# Reading a minibinder interface on a Chlamydiia lipoprotein domain

The binder covers a mixed surface of helix, strand and loop on a type VI lipoprotein IgE-like C-terminal domain-containing protein from a Chlamydiia bacterium. This surface offers aromatic and aliphatic side chains interspersed with polar ones.

Target sequence: MNRMRLGICLLLFALVTSCTAQKQEETLTIQIRTTKSTNRGTPLYMIVKEATMAEYLLDDYHEIATQSFWKESEEKHLVKKVIIPGKTNKIVIDVPKKEGSMGLYFIFSNPGECWKYMIDQPQSKRVKVLLGEDQYEAINVYDG

Starting binder, 63 residues: LKERFNVSDDDLAAIIRWPLKLYGFPVDPDLRYEEIEKNYSAEDLEEVREPVEHFLREYEAAQ

Folding the sequences together gives this model.
């Protein structure tokens, strides 16, 4: 009797342990919508990198743009991708399991104020971005 | 570069002007592709050649 009850409990614990703790999310999905007038019709870099709030606030446009072109990248650069005006782009990123934030940077040729955005706790998030002529026009973050 | 990559002259000119401006060269914002070699020495253009080629490879991958 005790051996049968012990076996059933071990099975239940094993199932619960293996199902819940280790498979929580590890992806960030970014959907980028553009028009033909995005960046005044010219392709542009998008950068996704790990950044604390302090690092994000100090990130300067000229510095980030220079890094994107000359490959002076840090270990924290997760994505560098060209966005083509008039095309929809979907990017799925494996994010570290560690707590942290992501900076999202759009290297517009004539940047407005809205060229970077911080994503807190990017795990299992979906981010929808609309890019305008000189800056992003909207960013919405959803769970899941 | 133009024959190696599927890119318009207007886009290519914009892609070249960008790193030139970032590097610190004076750049006419309306400079056309065919005018670039007349406005910059081969030595000056060499400073931005790798960044431009890298961008164009990423551009091709995105098409």
């Amino acid at each position: 009797m005790n051996r049968m009850r012990l076996g059933i409990c071990l099975l239940l614990f094993a199932l619960v342990t293996s199902c819940t703790a280790q498979k929580q999310e590890e992806t960030l999905t970014i959907q980028i919508r553009t028009t033909k007038s995005t960046n005044r019709g010219t392709p542009l870099y998008m950068i996704v990198k790990e950044a604390t709030m302090a690092e994000y606030l100090l990130d300067d446009y000229h510095e980030i743009a220079t890094q994107s072109f000359w490959k002076e990248s840090e270990e924290k650069h997760l994505v560098k991708k060209v966005i083509i005006p008039g095309k929809t782009n979907k990017i799925v990123i494996d994010v570290p399991k560690k707590e942290g934030s992501m900076g999202l940077y759009f290297i517009f040729s004539n940047p407005g104020e809205c060229w970077k955005y911080m994503i807190d706790q990017p795990q299992s998030k979906r981010v929808k971005v609309l890019l305008g002529e000189d800056q992003y026009e909207a960013i919405n973050v959803y769970d899941g | 570069l133009k024959e190696r990559f599927n890119v318009s002259d207007d886009d290519l000119a914009a892609i070249i002007r960008w790193p030139l401006k970032l590097y610190g060269f004076p750049v006419d914002p309306d400079l056309r592709y065919e005018e670039i070699e007349k406005n910059y020495s081969a030595e000056d253009l060499e400073e931005v050649r790798e960044p431009v080629e890298h961008f164009l490879r990423e551009y091709e991958a995105a098409q």

The binder's first helix lies against target Thr42, His62, Ala65, Phe69, Trp70 and the loop around Ser109. Its third helix runs from Phe69 and Trp70 across Pro43, Tyr45, Val82 and Ile84.

All structures and outcomes here are computer predictions, with nothing measured in a laboratory. Each mutant is built from and compared with the best design so far, called the incumbent. Replacements are always in the binder.

## 1. F55L and E58Y

Binder Phe55, in the third helix, rests against target Pro43, Leu44, Tyr45, Phe69 and Val82. One turn along, Glu58 touches Tyr45 and Val82.

The mutant ranks far worse, and the starting design stays. No reliable bound arrangement emerges. Leucine may underfill the space left by the ring, or tyrosine may crowd its neighbours, but the pair cannot be separated.

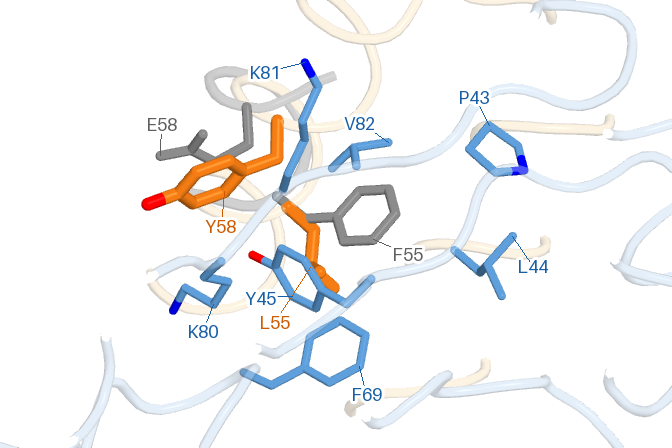
F55L and E58Y overlaid on the incumbent's pose near target Tyr45, Phe69 and Val82, with old side chains gray, new ones orange and target residues blue. These views use one predicted model apiece and draw its polar contacts as dashes; the description keeps to bonds found in a majority of the models.

## 2. H54R

In the third helix, binder His54 touches target Lys71 and hydrogen-bonds to Lys80.

Predicted affinity increases, making this mutant the incumbent. Arg54 hydrogen-bonds to the backbone of target Phe69. Arginine's long reach and hydrogen-bond donors suit a backbone carbonyl, which may outweigh the cost of sitting near positively charged Lys80.

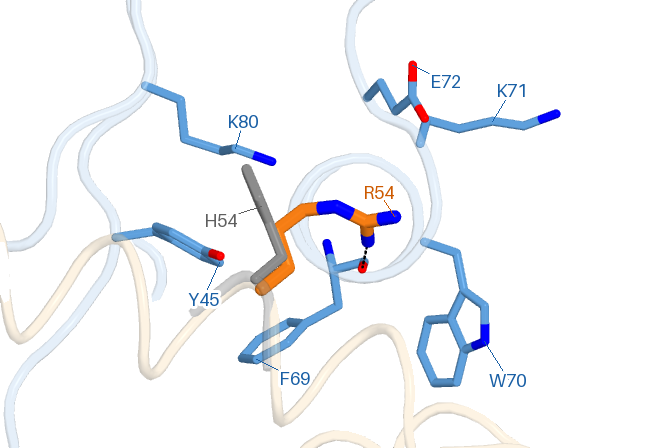
H54R with target Phe69, Lys71 and Lys80.

## 3. K21G and F55E

Binder Lys21, in the first helix, only grazes target Ser109 and Asn110. Phe55 occupies the hydrophobic patch between Pro43, Tyr45 and Phe69.

The predicted effect is strongly negative, and neither replacement is kept. The binder has no convincing placement. Burying a carboxylate among nonpolar groups is a likely cause, although glycine could also weaken the first helix.

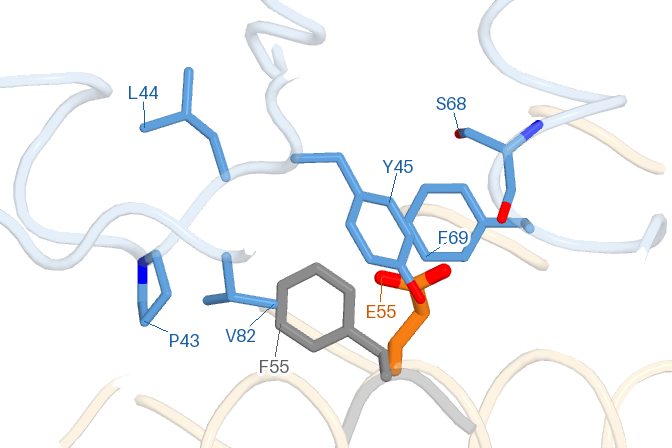
F55E overlaid on the incumbent's pose beside target Pro43, Tyr45 and Phe69.

## 4. P19M

Binder Pro19, in the first helix, lies against target Phe69 and Trp70.

This mutant underperforms badly in silico and is dropped. Met19 keeps Phe69 but loses Trp70. Elsewhere, binder Ala62 leaves target Val82, while Arg54 picks up Lys71. Losing the tryptophan contact may matter, though it hardly explains so large a decline.

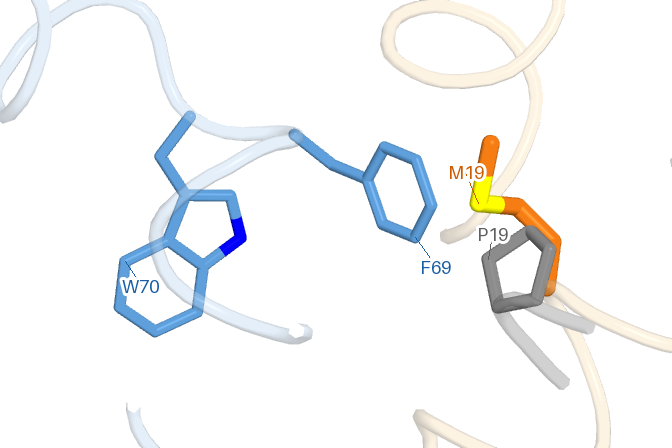
P19M beside target Phe69 and Trp70.

## 5. E47R and E58D

Both positions belong to the third helix. Binder Glu47 makes a backbone hydrogen bond to target Trp70, and Glu58 rests on Tyr45.

The pair ranks better and joins H54R in the incumbent. Arg47 preserves the backbone bond, while Asp58 stays against Tyr45 and adds a hydrogen bond to it. The shorter acid may meet the tyrosine more neatly, but the gain could come from either replacement.

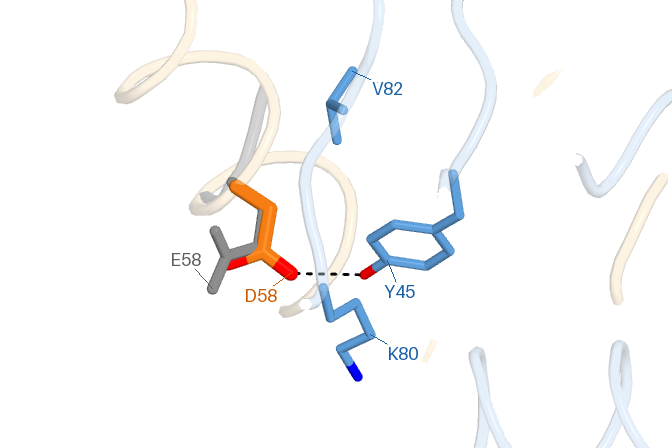
E58D with target Tyr45, Lys80 and Val82.

## 6. D30G

Binder Asp30 sits in a loop and has no lasting contact with the target.

The ranking is essentially unchanged, so the incumbent keeps aspartate. Gly30 also stays clear of the target, and the loop presumably tolerates its flexibility.

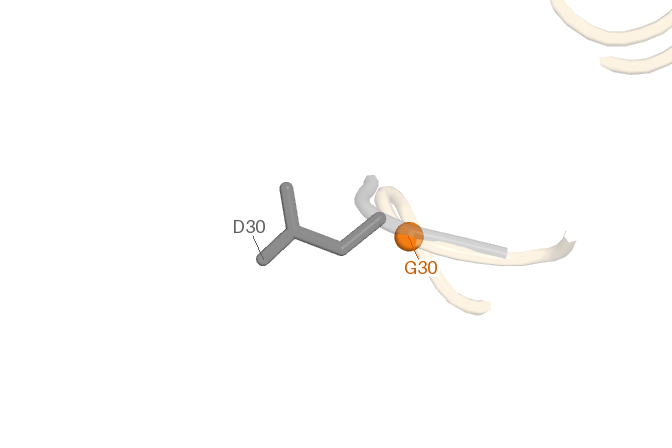
D30G, with no target residue near enough to draw.

## 7. L22Q and Y59V

Binder Leu22, in the first helix, touches target Ala65, Phe69 and Trp70 and makes a backbone hydrogen bond to His62. In the third helix, Tyr59 covers Pro43, Val82 and Ile84.

Predicted affinity decreases sharply, and the incumbent stands. Gln22 trades leucine's contacts for packing and a hydrogen bond with Thr66, while Val59 falls short of Ile84. Binder Trp18 also shifts from Leu44, Phe108 and Ser109 toward Tyr61 and Ala65. Lost hydrophobic coverage at either mutated position could be responsible.

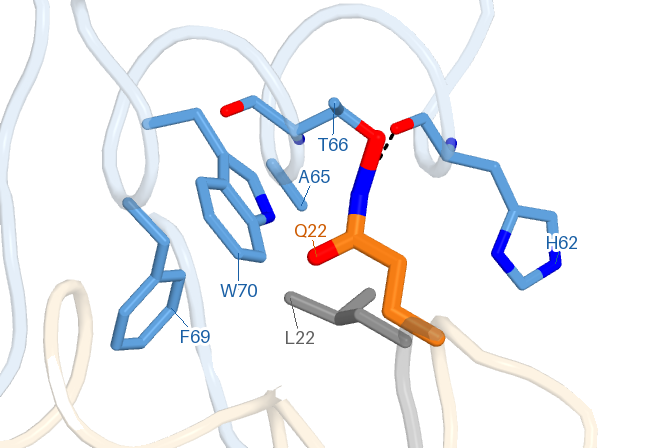
L22Q among target His62, Ala65, Thr66, Phe69 and Trp70.

## 8. W18L

Binder Trp18 projects from the first helix onto target Leu44, Phe69, Ile107, Phe108 and Ser109.

The mutant outperforms the incumbent in silico and takes its place. Leu18 touches only Phe69 and Ser109, but binder Lys21 now hydrogen-bonds to the Ser109 backbone. A smaller side chain may let the helix settle more comfortably against this loop. More contacts do not necessarily mean a better fit.

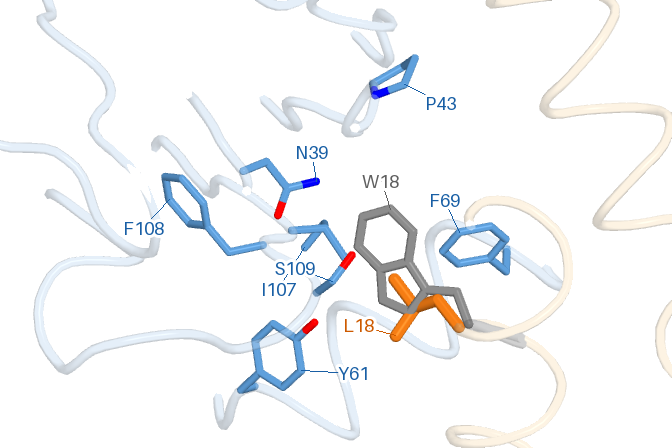
W18L near target Phe69, Ile107, Phe108 and Ser109.

## 9. F55I

Binder Phe55 still nestles among target Pro43, Leu44, Tyr45, Phe69 and Val82, now also with a backbone hydrogen bond to Tyr45.

With isoleucine the design ranks far worse and is set aside. No dependable complex is predicted. This single replacement suggests that hydrophobicity is not enough: a short, branched side chain probably cannot substitute for the broad, flat ring.

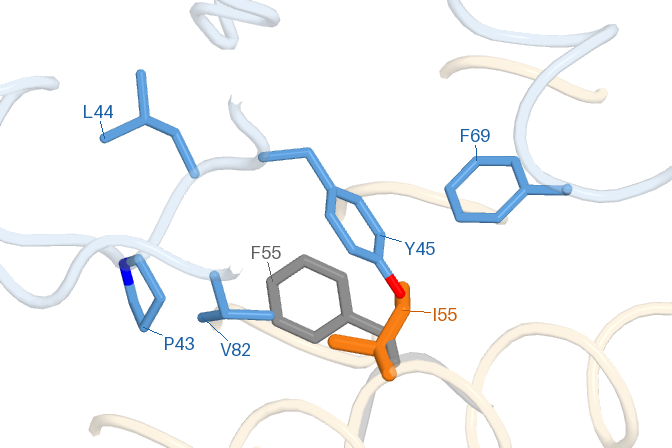
F55I overlaid on the incumbent's pose among target Pro43, Leu44, Tyr45, Phe69 and Val82.

## 10. Q63R

Gln63, the binder's last residue, leans on target Ile84.

The predicted effect is neutral, and glutamine remains. Arg63 touches the same isoleucine, probably because either side chain can offer its methylene groups while leaving its polar tip in solvent.

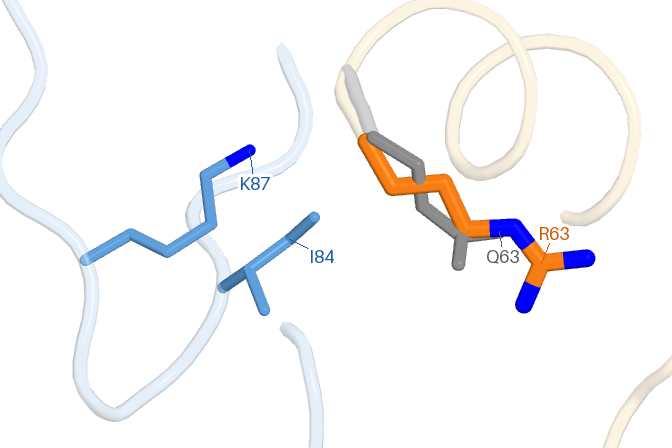
Q63R near target Ile84 and Lys87.

## 11. R47W

Binder Arg47 engages target Trp70 through a backbone hydrogen bond.

Predicted affinity holds about level, leaving the incumbent in place. Trp47 retains the bond, and binder Arg54 gains a contact with target Glu72. A main-chain interaction can survive very different side chains, which may explain the tolerance.

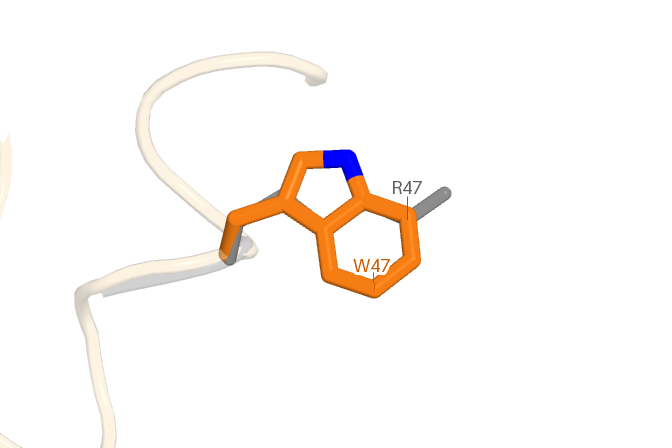
R47W, with no target residue close enough to show.

## 12. P19R

Binder Pro19 again starts against the rings of target Phe69 and Trp70.

The mutant ranks about the same and is not adopted. Arg19 touches both rings, although the binder loses the Lys21 bond to target Ser109, the Phe55 contact with Phe69 and the Ala62 contact with Val82. Proline is therefore replaceable in the model. Keeping Trp70 may be what separates arginine from methionine, though they were tried in different backgrounds.

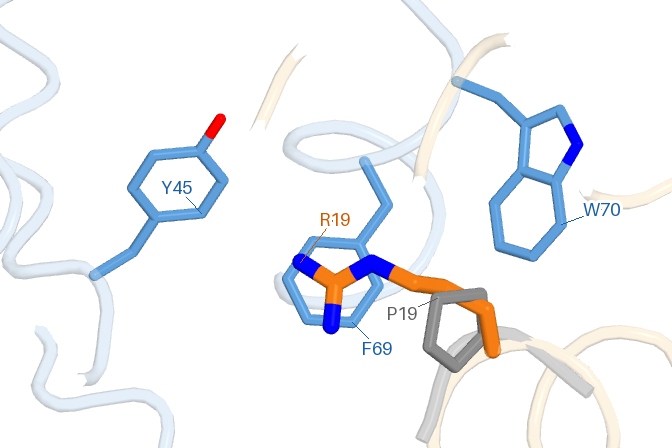
P19R beside target Tyr45, Phe69 and Trp70.

## 13. D58E

Binder Asp58 packs against target Tyr45 and hydrogen-bonds to it. This replacement restores the original glutamate.

There is no appreciable change in silico, and aspartate stays. Glu58 leaves Tyr45 for Val82, which binder Ala62 no longer touches. The Tyr45 bond thus seems dispensable here. With position 47 also tolerant, the earlier gain from E47R and E58D remains unexplained.

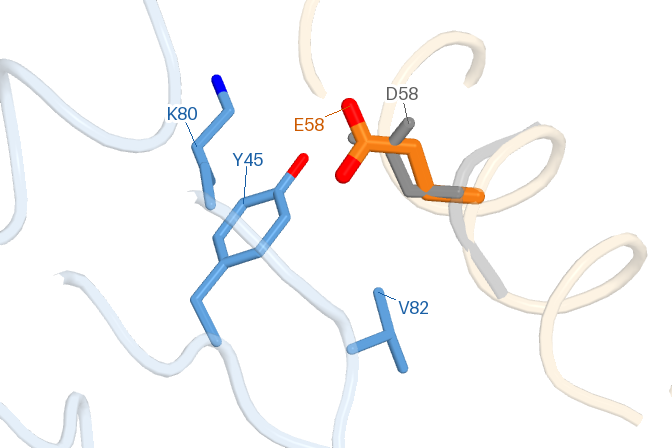
D58E with target Tyr45, Lys80 and Val82.

## 14. F55K

The ring of binder Phe55 links target Phe69 with Pro43, Leu44, Tyr45 and Val82.

The predicted effect is severely negative, so phenylalanine is retained. As with every mutant lacking this ring, the binder cannot be placed with confidence. Lysine probably both fills the patch poorly and brings charge into a nonpolar setting.

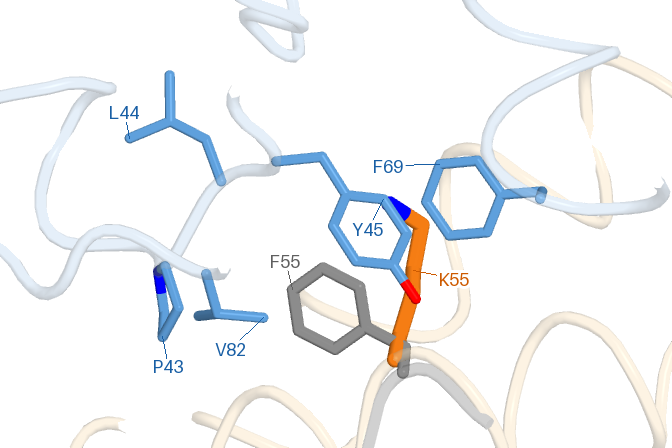
F55K overlaid on the incumbent's pose near target Pro43, Tyr45, Phe69 and Val82.

## 15. A14Y and A62L

Binder Ala14, in the first helix, touches target Thr42. Late in the third helix, Ala62 meets Val82 and Ile84 and makes a backbone hydrogen bond to Lys87.

The mutant ranks much worse and is discarded. Tyr14 keeps Thr42 and adds Ser109, while Leu62 keeps its packing but loses the Lys87 bond. The bonds from binder Lys21 to Ser109 and Arg47 to Trp70 also disappear. Extra bulk at either position may prop the binder away from the surface.

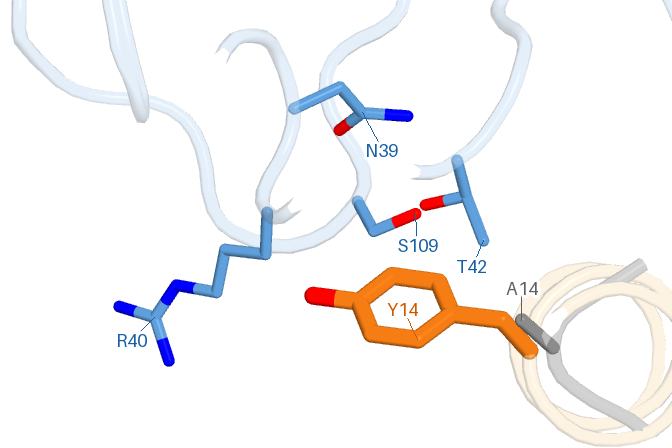
A14Y near target Asn39, Arg40, Thr42 and Ser109.

## 16. L22F and R54M

Binder Leu22 contacts target His62, Ala65, Phe69 and Trp70, with a backbone hydrogen bond to His62. Arg54 bonds to the Phe69 backbone and lies near Lys80.

Predicted affinity decreases, and the incumbent is unchanged. Phe22 adds Tyr61 and Thr66 but gives up Trp70 and the His62 bond. Binder Pro19 and Tyr23 also lose Trp70, and Leu18 loses Ser109. Met54 touches Phe69 and Lys80 without arginine's hydrogen bond. A displaced first helix, the missing bond, or both could account for the decline.

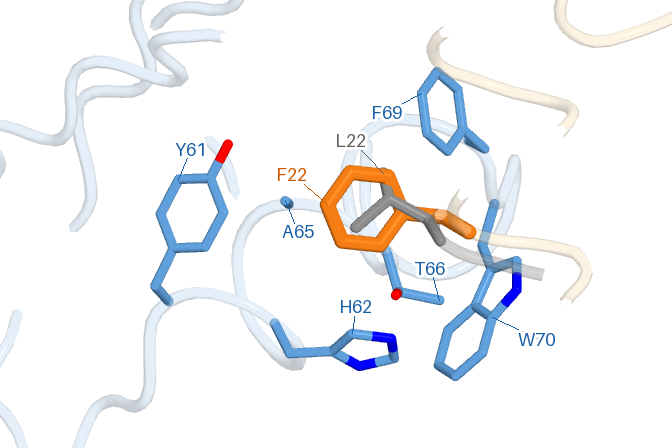
L22F among target Tyr61, His62, Ala65, Thr66, Phe69 and Trp70.

## What this target wants from a binder

The best design carries W18L, E47R, H54R and E58D. It ranks far better than the start, and its interface is predicted with confidence.

Final sequence: LKERFNVSDDDLAAIIRLPLKLYGFPVDPDLRYEEIEKNYSAEDLERVREPVERFLRDYEAAQ

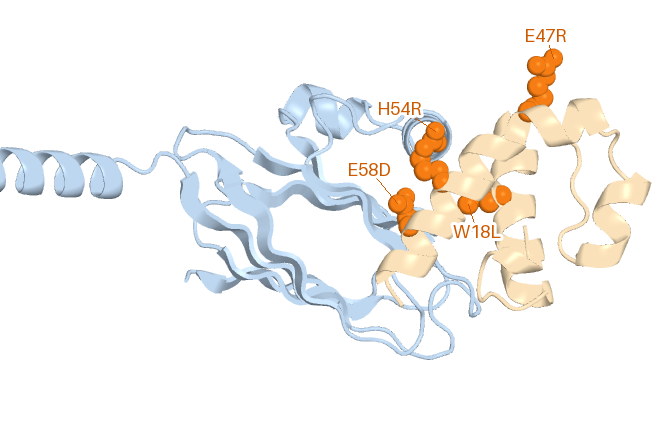
The final complex, with the target pale blue, the binder pale orange and side chains that differ from the start as orange spheres.

Above all, the predictions favor phenylalanine at binder position 55, on the patch formed by target Pro43, Leu44, Tyr45, Phe69 and Val82. Aliphatic and charged substitutes are best avoided there.

They also favor covering target Phe69 and Trp70, a job shared by binder Pro19, Leu22, Tyr23, Val48 and Pro51. Position 19 accepts arginine but fares poorly with methionine. Leucine is preferred to tryptophan at 18, and arginine to histidine at 54, where it reaches the Phe69 backbone.

Evidence from paired replacements more tentatively supports leucine at 22, tyrosine at 59 to reach target Ile84, and small side chains at 14 and 62. Either acid serves at 58, and positions 30, 47 and 63 tolerate the alternatives tried. Overall, the predictions favor a close fit that preserves backbone hydrogen bonds, and give no support to adding bulk simply to touch more of the target.